# An antibody Fv against a DUF4254 domain-containing protein

The antibody covered a helical surface of its target, a DUF4254 domain-containing protein, where aromatic rings and acidic side chains lay among small residues.

Target sequence: MLATARLQLQHLPAHLTRDSWPGQLTILEEALSHLDALDARWQETRAQLPEGTGPGSAAYVDALDAHHAECWSYLDDWACHGRVVLDIQAAARRAPSRPKRPQLPALTSRRSGHGARGR

Starting antibody: VH: QITLKESGPTLVKPTQTLTLTCTFSGFSLSTTGARVSWIRQPPGKALEWLASISGEDFKLNNPSLKSRLTVTKDTSKNQVVLTMTNMDPVDTATYYCARIGFDYDKGGGLDVWGQGTLVTVSS VL: DIQMTQSPSSLSTSVGDRVTITCRASQGILHHLAWYQQKPGKAPKLLIYAASFLESGVASRFSGSGSGTDFTFTISSLQPEDVATYFCQQKHPPPFTFGQGTKLEIK

Initially the heavy chain gathered around target Trp72 and Asp76, while the light chain met target Ser73, Tyr74 and Asp77 and reached across to Gln24 and Ile27. Numbering runs sequentially along each chain, not by an antibody scheme. All structures and changes in binding were computed, not measured. Each design was compared with its parent, the best design up to that point.

1. After mutation of heavy-chain Gly33 to Phe, light-chain Phe53 to Ser and light-chain Lys91 to Gln, the antibody was predicted to hold the target more loosely than its parent, which was retained. Heavy-chain Phe33 met target Ala79, but light-chain Ser53 lost the ring's packing against target Ser20, Gly23, Gln24 and Ile27, a plausible cost.

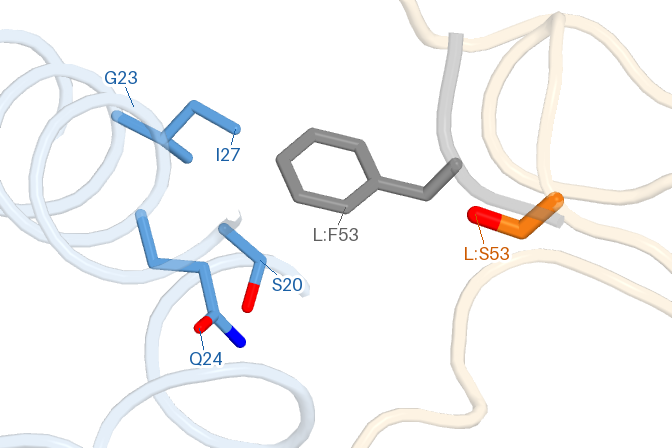
Light-chain Phe53 to Ser beside target Ser20, Gly23, Gln24 and Ile27, with the old side chain gray, the new orange and target residues blue. Each close-up shows one of several predicted models, with close polar atoms joined by dashes; a bond that most other predictions lack is treated as absent in the text.

2. Predicted binding after heavy-chain Tyr104 to Pro and Gly107 to Pro was stronger, and this design became the parent. Heavy-chain position 104 exchanged contacts with target Arg18 and Trp21 for packing against Cys80, while position 107 made no lasting contact. The prolines may have stiffened their loop in a useful shape.

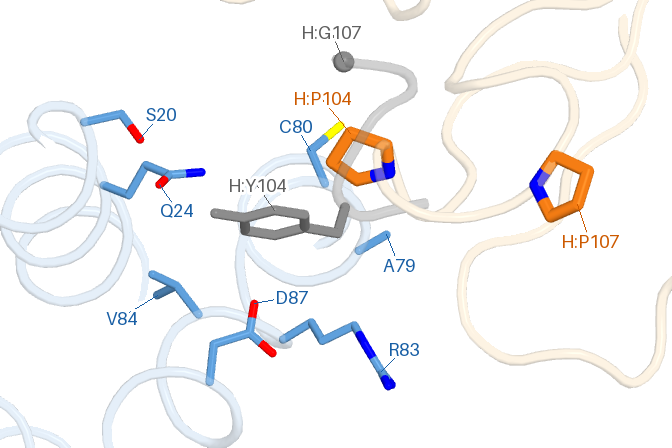
Heavy-chain Tyr104 to Pro and Gly107 to Pro, with target Ala79, Cys80 and Arg83.

3. With heavy-chain Asp103 to Gly and light-chain Phe53 to Ile, predicted affinity declined sharply, and the parent stayed. The aspartate had formed a salt bridge with target Arg83, and the ring had covered target Ser20, Gln24, Ile27 and His81. The variant could not be placed reliably, leaving the cause uncertain.

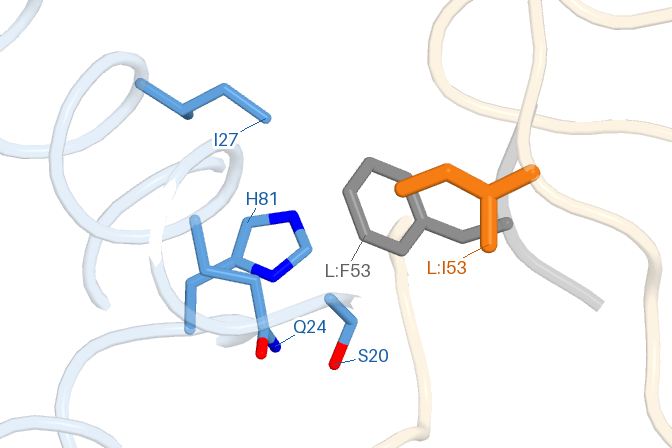
Light-chain Phe53 to Ile, with target Ser20, Gln24, Ile27 and His81.

4. The antibody received heavy-chain Phe58 to Met with light-chain His92 to Gln and Phe96 to Tyr. Its modelled grip tightened, and all three were carried forward. In a shifted pose, light-chain Gln92 hydrogen-bonded to the backbone of target Glu70, whereas histidine had bonded to target Ser73. Both other positions lost packing against target Trp72, so the new bond was an attractive but unisolated explanation.

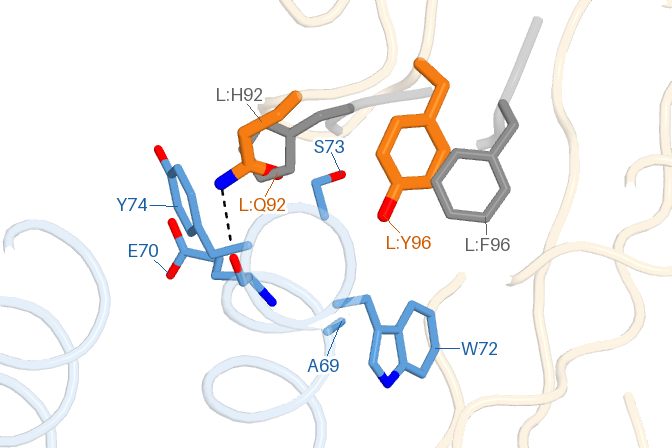
Light-chain His92 to Gln and Phe96 to Tyr, with target Glu70, Trp72 and Ser73.

5. The variant bearing heavy-chain Gly109 to Ser and Asp111 to Glu was predicted to bind more strongly than the parent, and replaced it. Neither position touched the target steadily before or after, and light-chain Phe53 lost its contact with target Ile27. The contacts did not explain the gain.

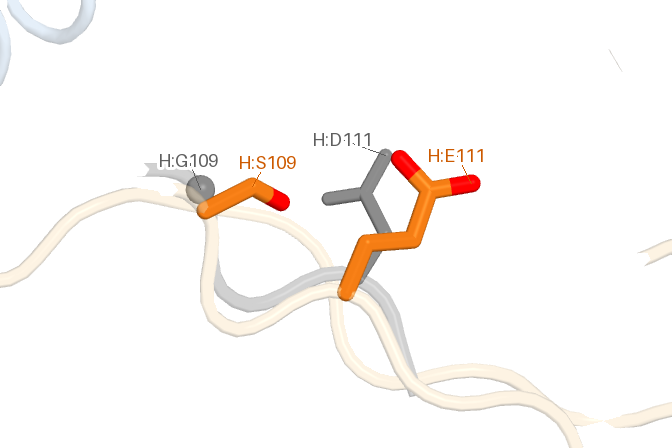
Heavy-chain Gly109 to Ser and Asp111 to Glu, with no target residue near enough to draw.

6. After heavy-chain Pro104 to Tyr and light-chain Gln92 to His, the modelled hold was looser, and neither reversion was kept. Packing largely survived, but two hydrogen bonds disappeared: one between the proline's backbone and target Arg83, the other between the glutamine and the backbone of target Glu70. Either loss could have mattered.

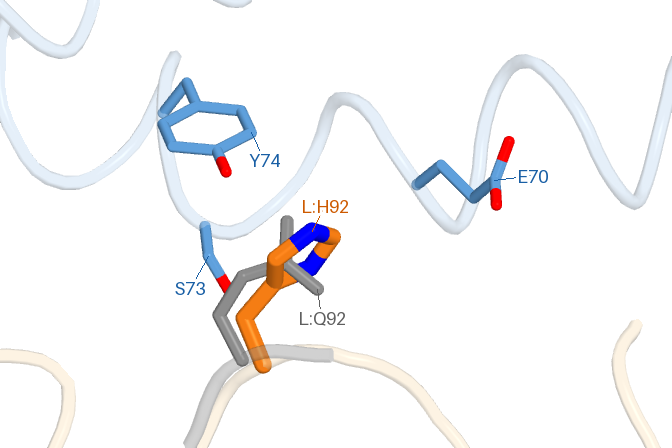
Light-chain Gln92 to His, with target Glu70, Ser73 and Tyr74.

7. Computed binding after heavy-chain Arg35 to Tyr with light-chain Leu30 to Arg and Tyr96 to Thr was about the same, so the parent remained. In a different pose, heavy-chain Tyr35 replaced the salt bridge to target Asp76 with a hydrogen bond and broader packing, perhaps an even exchange. Both light-chain positions lost only marginal contacts.

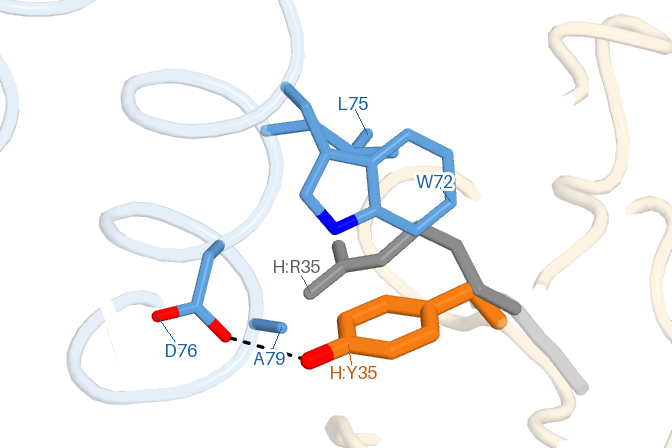
Heavy-chain Arg35 to Tyr near target Trp72, Asp76 and Ala79, with the parent laid onto the new pose.

8. For heavy-chain Gly101 to Asn with light-chain His32 to Ile and Tyr96 to Val, predicted affinity fell steeply, and the design was dropped. No dependable pose emerged. Isoleucine's side chain could not supply the histidine's hydrogen bond to target Asp77, although the other mutations may also have contributed.

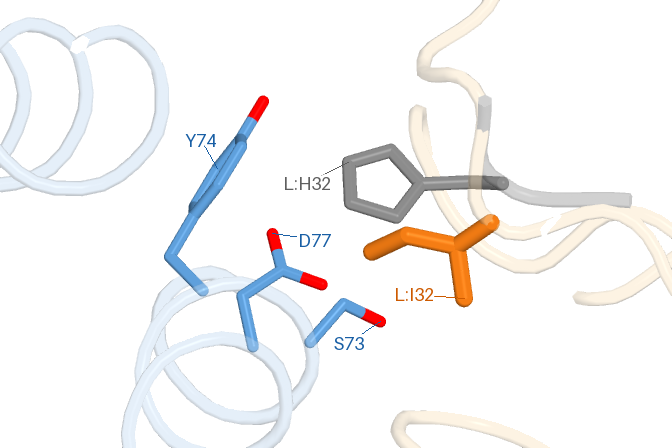
Light-chain His32 to Ile near target Ser73, Tyr74 and Asp77, with the variant laid onto the parent's pose.

9. Heavy-chain Ser54 to Tyr was combined with light-chain His31 to Ile and Lys91 to Gln. The predicted grip loosened greatly, and the parent stood. Of the three original residues, only the histidine had been well engaged, resting on target Ile27 and hydrogen-bonding to Asp77. Losing that bond was a possible cause, but the variant's placement was uncertain.

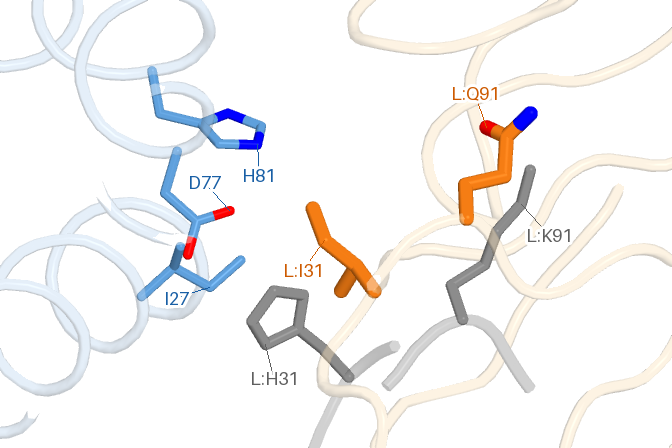
Light-chain His31 to Ile and Lys91 to Gln, with target Ile27, Asp77 and His81.

10. The variant with light-chain Leu30 to Tyr, His32 to Arg and Gln92 to His was predicted to bind far less strongly, and was discarded. The arginine formed a salt bridge with target Asp77, but the bond to target Glu70 vanished, as did heavy-chain loop contacts with target Asp76 and Ala79. Pairing the charges apparently could not compensate.

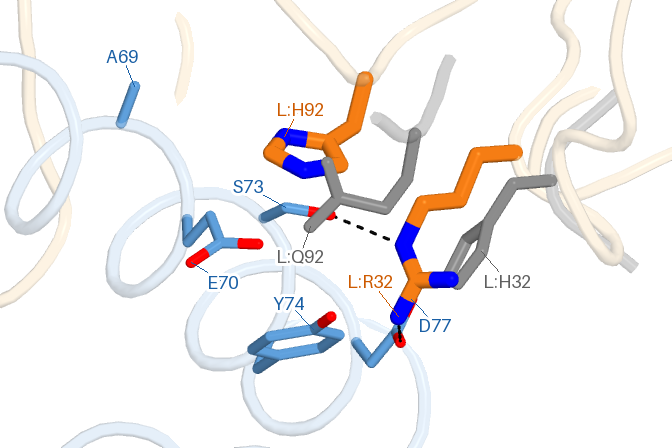
Light-chain His32 to Arg and Gln92 to His, with target Glu70, Ser73 and Asp77.

11. After light-chain Gln92 to Leu and Tyr96 to Arg, the computed hold was much looser, and the parent was kept. The arginine bonded to the backbone of target Ala69, while the leucine made a backbone hydrogen bond to target Ser73 but none to Glu70. That loss, or the cost of desolvating arginine, may have outweighed the additions.

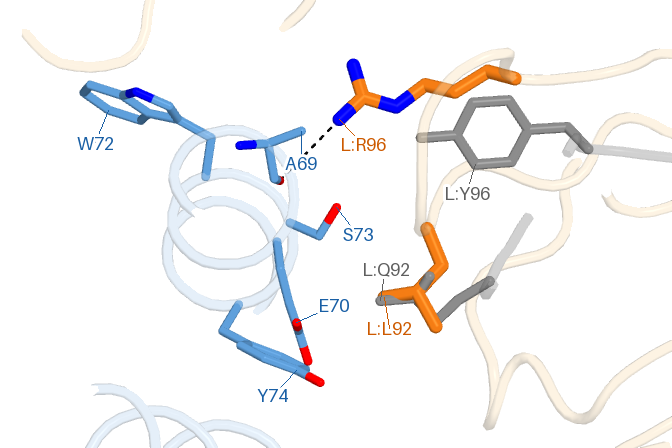
Light-chain Gln92 to Leu and Tyr96 to Arg, with target Ala69, Glu70 and Ser73.

12. Predicted binding after heavy-chain Lys59 to Asn and light-chain Phe53 to Trp was weaker, and neither was adopted. The larger ring still lay against target Gln24 and His81, and the asparagine grazed target Asp65 as lysine had. These similar contacts offered no clear explanation.

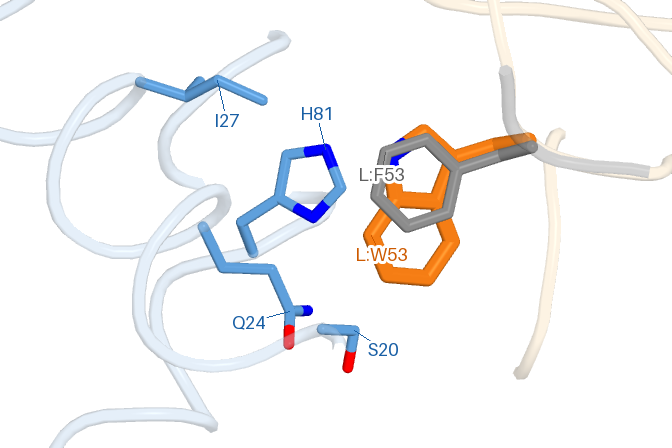
Light-chain Phe53 to Trp, with target Gln24 and His81.

13. With heavy-chain Phe102 to Trp and light-chain Gln92 to Trp, computed affinity declined greatly, leaving the parent in place. The heavy-chain ring kept target Ala79 and Cys80 but lost Asp76. The light-chain ring covered target Ser73 and Tyr74 without bonding to Glu70. Extra bulk seemed a poor substitute for those interactions.

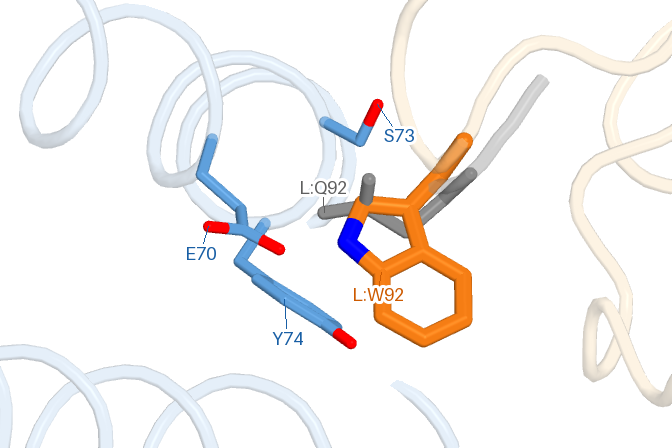
Light-chain Gln92 to Trp, with target Glu70, Ser73 and Tyr74.

14. The light chain was altered by His32 to Tyr, Phe53 to Gln and Gln92 to Val. The modelled grip slackened markedly, and none was retained. Tyrosine preserved a hydrogen bond to target Asp77, so likelier costs were the lost ring packing on target Gln24 and His81 and valine's lack of a bond to target Glu70.

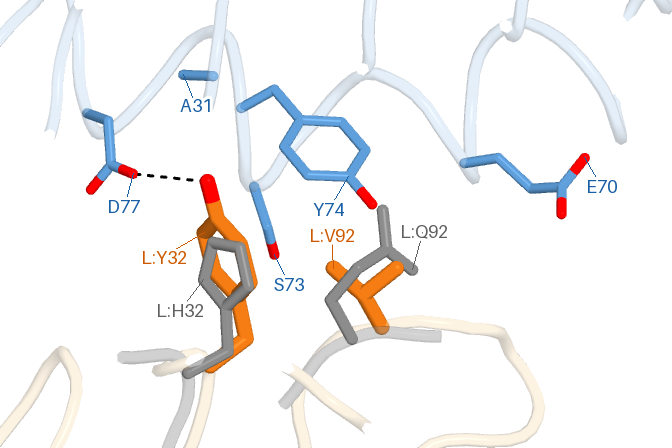
Light-chain His32 to Tyr and Gln92 to Val, with target Glu70, Tyr74 and Asp77.

15. The variant with heavy-chain Ser52 to Trp and Ser54 to Met was predicted to bind about as strongly as the parent, which stayed. The new ring lay against target Ala69. Packing on target Trp72 passed from heavy-chain Ser52 and Arg35 to heavy-chain Met54 and Thr32, suggesting redistribution without net benefit.

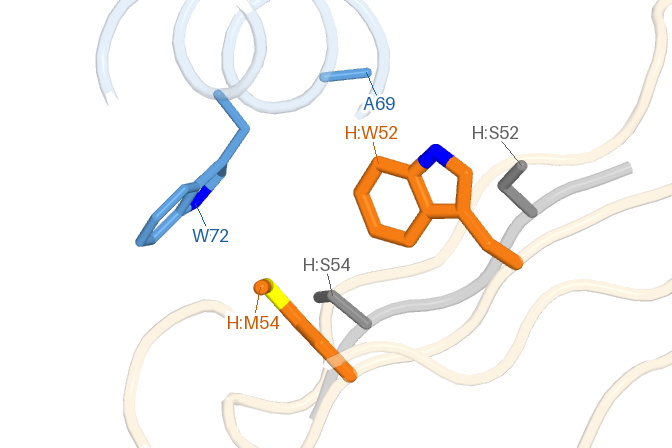
Heavy-chain Ser52 to Trp and Ser54 to Met, with target Ala69 and Trp72.

16. After heavy-chain Asp103 to Leu and light-chain Leu30 to Tyr, the antibody was expected to hold on more loosely, and the design was set aside. Both positions only brushed the target in this parent. The effect may have been indirect, since heavy-chain Phe102 and Pro104 lost packing against target Asp76 and Ala79, respectively.

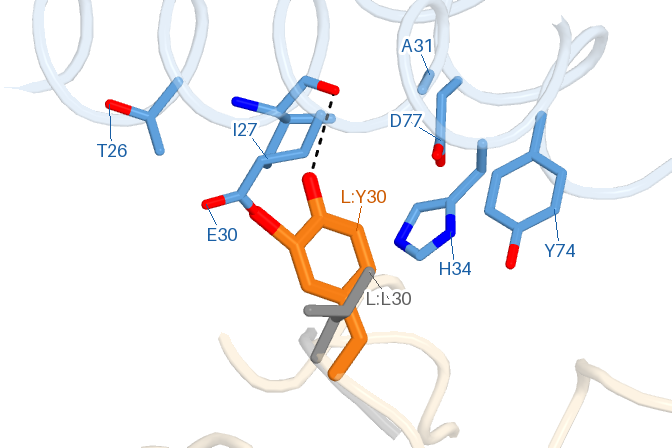
Light-chain Leu30 to Tyr, with target Glu30, His34 and Tyr74.

17. For heavy-chain Asp103 to Glu with light-chain Ala50 to Met and Tyr96 to Asn, predicted affinity held roughly steady, and the parent remained. The methionine reached target Asp76, Cys80 and His81, while light-chain Phe53 lost target Gln24. Gains and losses may have cancelled.

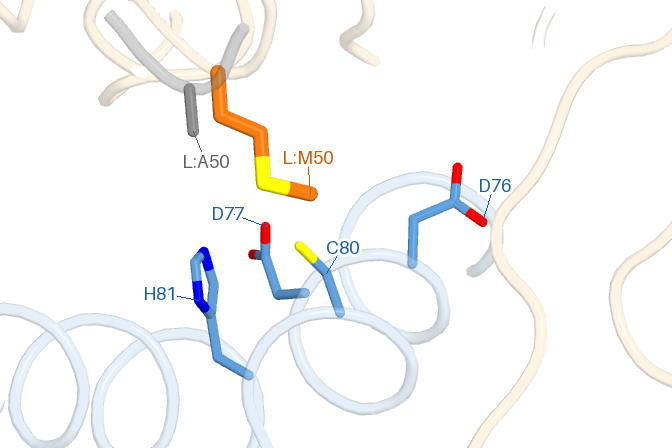
Light-chain Ala50 to Met, with target Asp76, Cys80 and His81.

Design 5 was the best overall, with far stronger predicted binding than the start. It carried heavy-chain Phe58 to Met, Tyr104 to Pro, Gly107 to Pro, Gly109 to Ser and Asp111 to Glu, together with light-chain His92 to Gln and Phe96 to Tyr.

Final antibody: VH: QITLKESGPTLVKPTQTLTLTCTFSGFSLSTTGARVSWIRQPPGKALEWLASISGEDMKLNNPSLKSRLTVTKDTSKNQVVLTMTNMDPVDTATYYCARIGFDPDKPGSLEVWGQGTLVTVSS VL: DIQMTQSPSSLSTSVGDRVTITCRASQGILHHLAWYQQKPGKAPKLLIYAASFLESGVASRFSGSGSGTDFTFTISSLQPEDVATYFCQQKQPPPYTFGQGTKLEIK

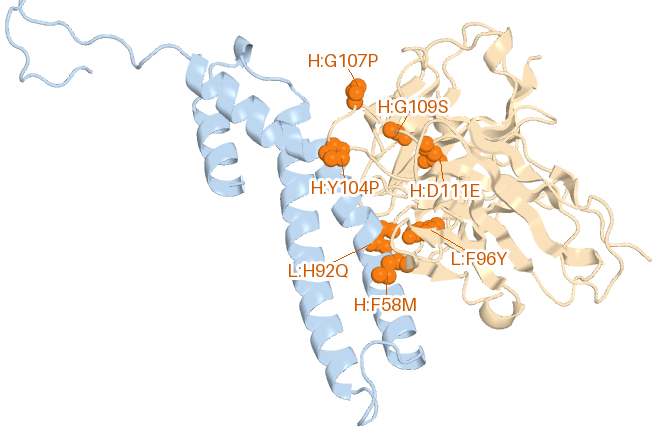
The final complex, with the target pale blue, the antibody pale orange and side chains that differ from the start as orange spheres.

Because mutations always came in groups, preferences at single positions remained inferences. On the light chain, the predictions favored Gln92, whose amide could reach the backbone of target Glu70, and His31 and His32 as hydrogen-bond partners for target Asp77. They also favored the ring of light-chain Phe53 over target Gln24 and His81. Every design that replaced one of these four residues had weaker predicted binding.

On the heavy chain, the predictions favored Phe102 and Pro104 in a proline-containing loop against target Ala79 and Cys80, continued packing around target Trp72, and a hydrogen-bond donor, arginine or tyrosine, at position 35 for target Asp76. They gave little reason to add bulk merely for more contact, and argued against trading the polar partners of target Glu70 and Asp77 for hydrophobic side chains.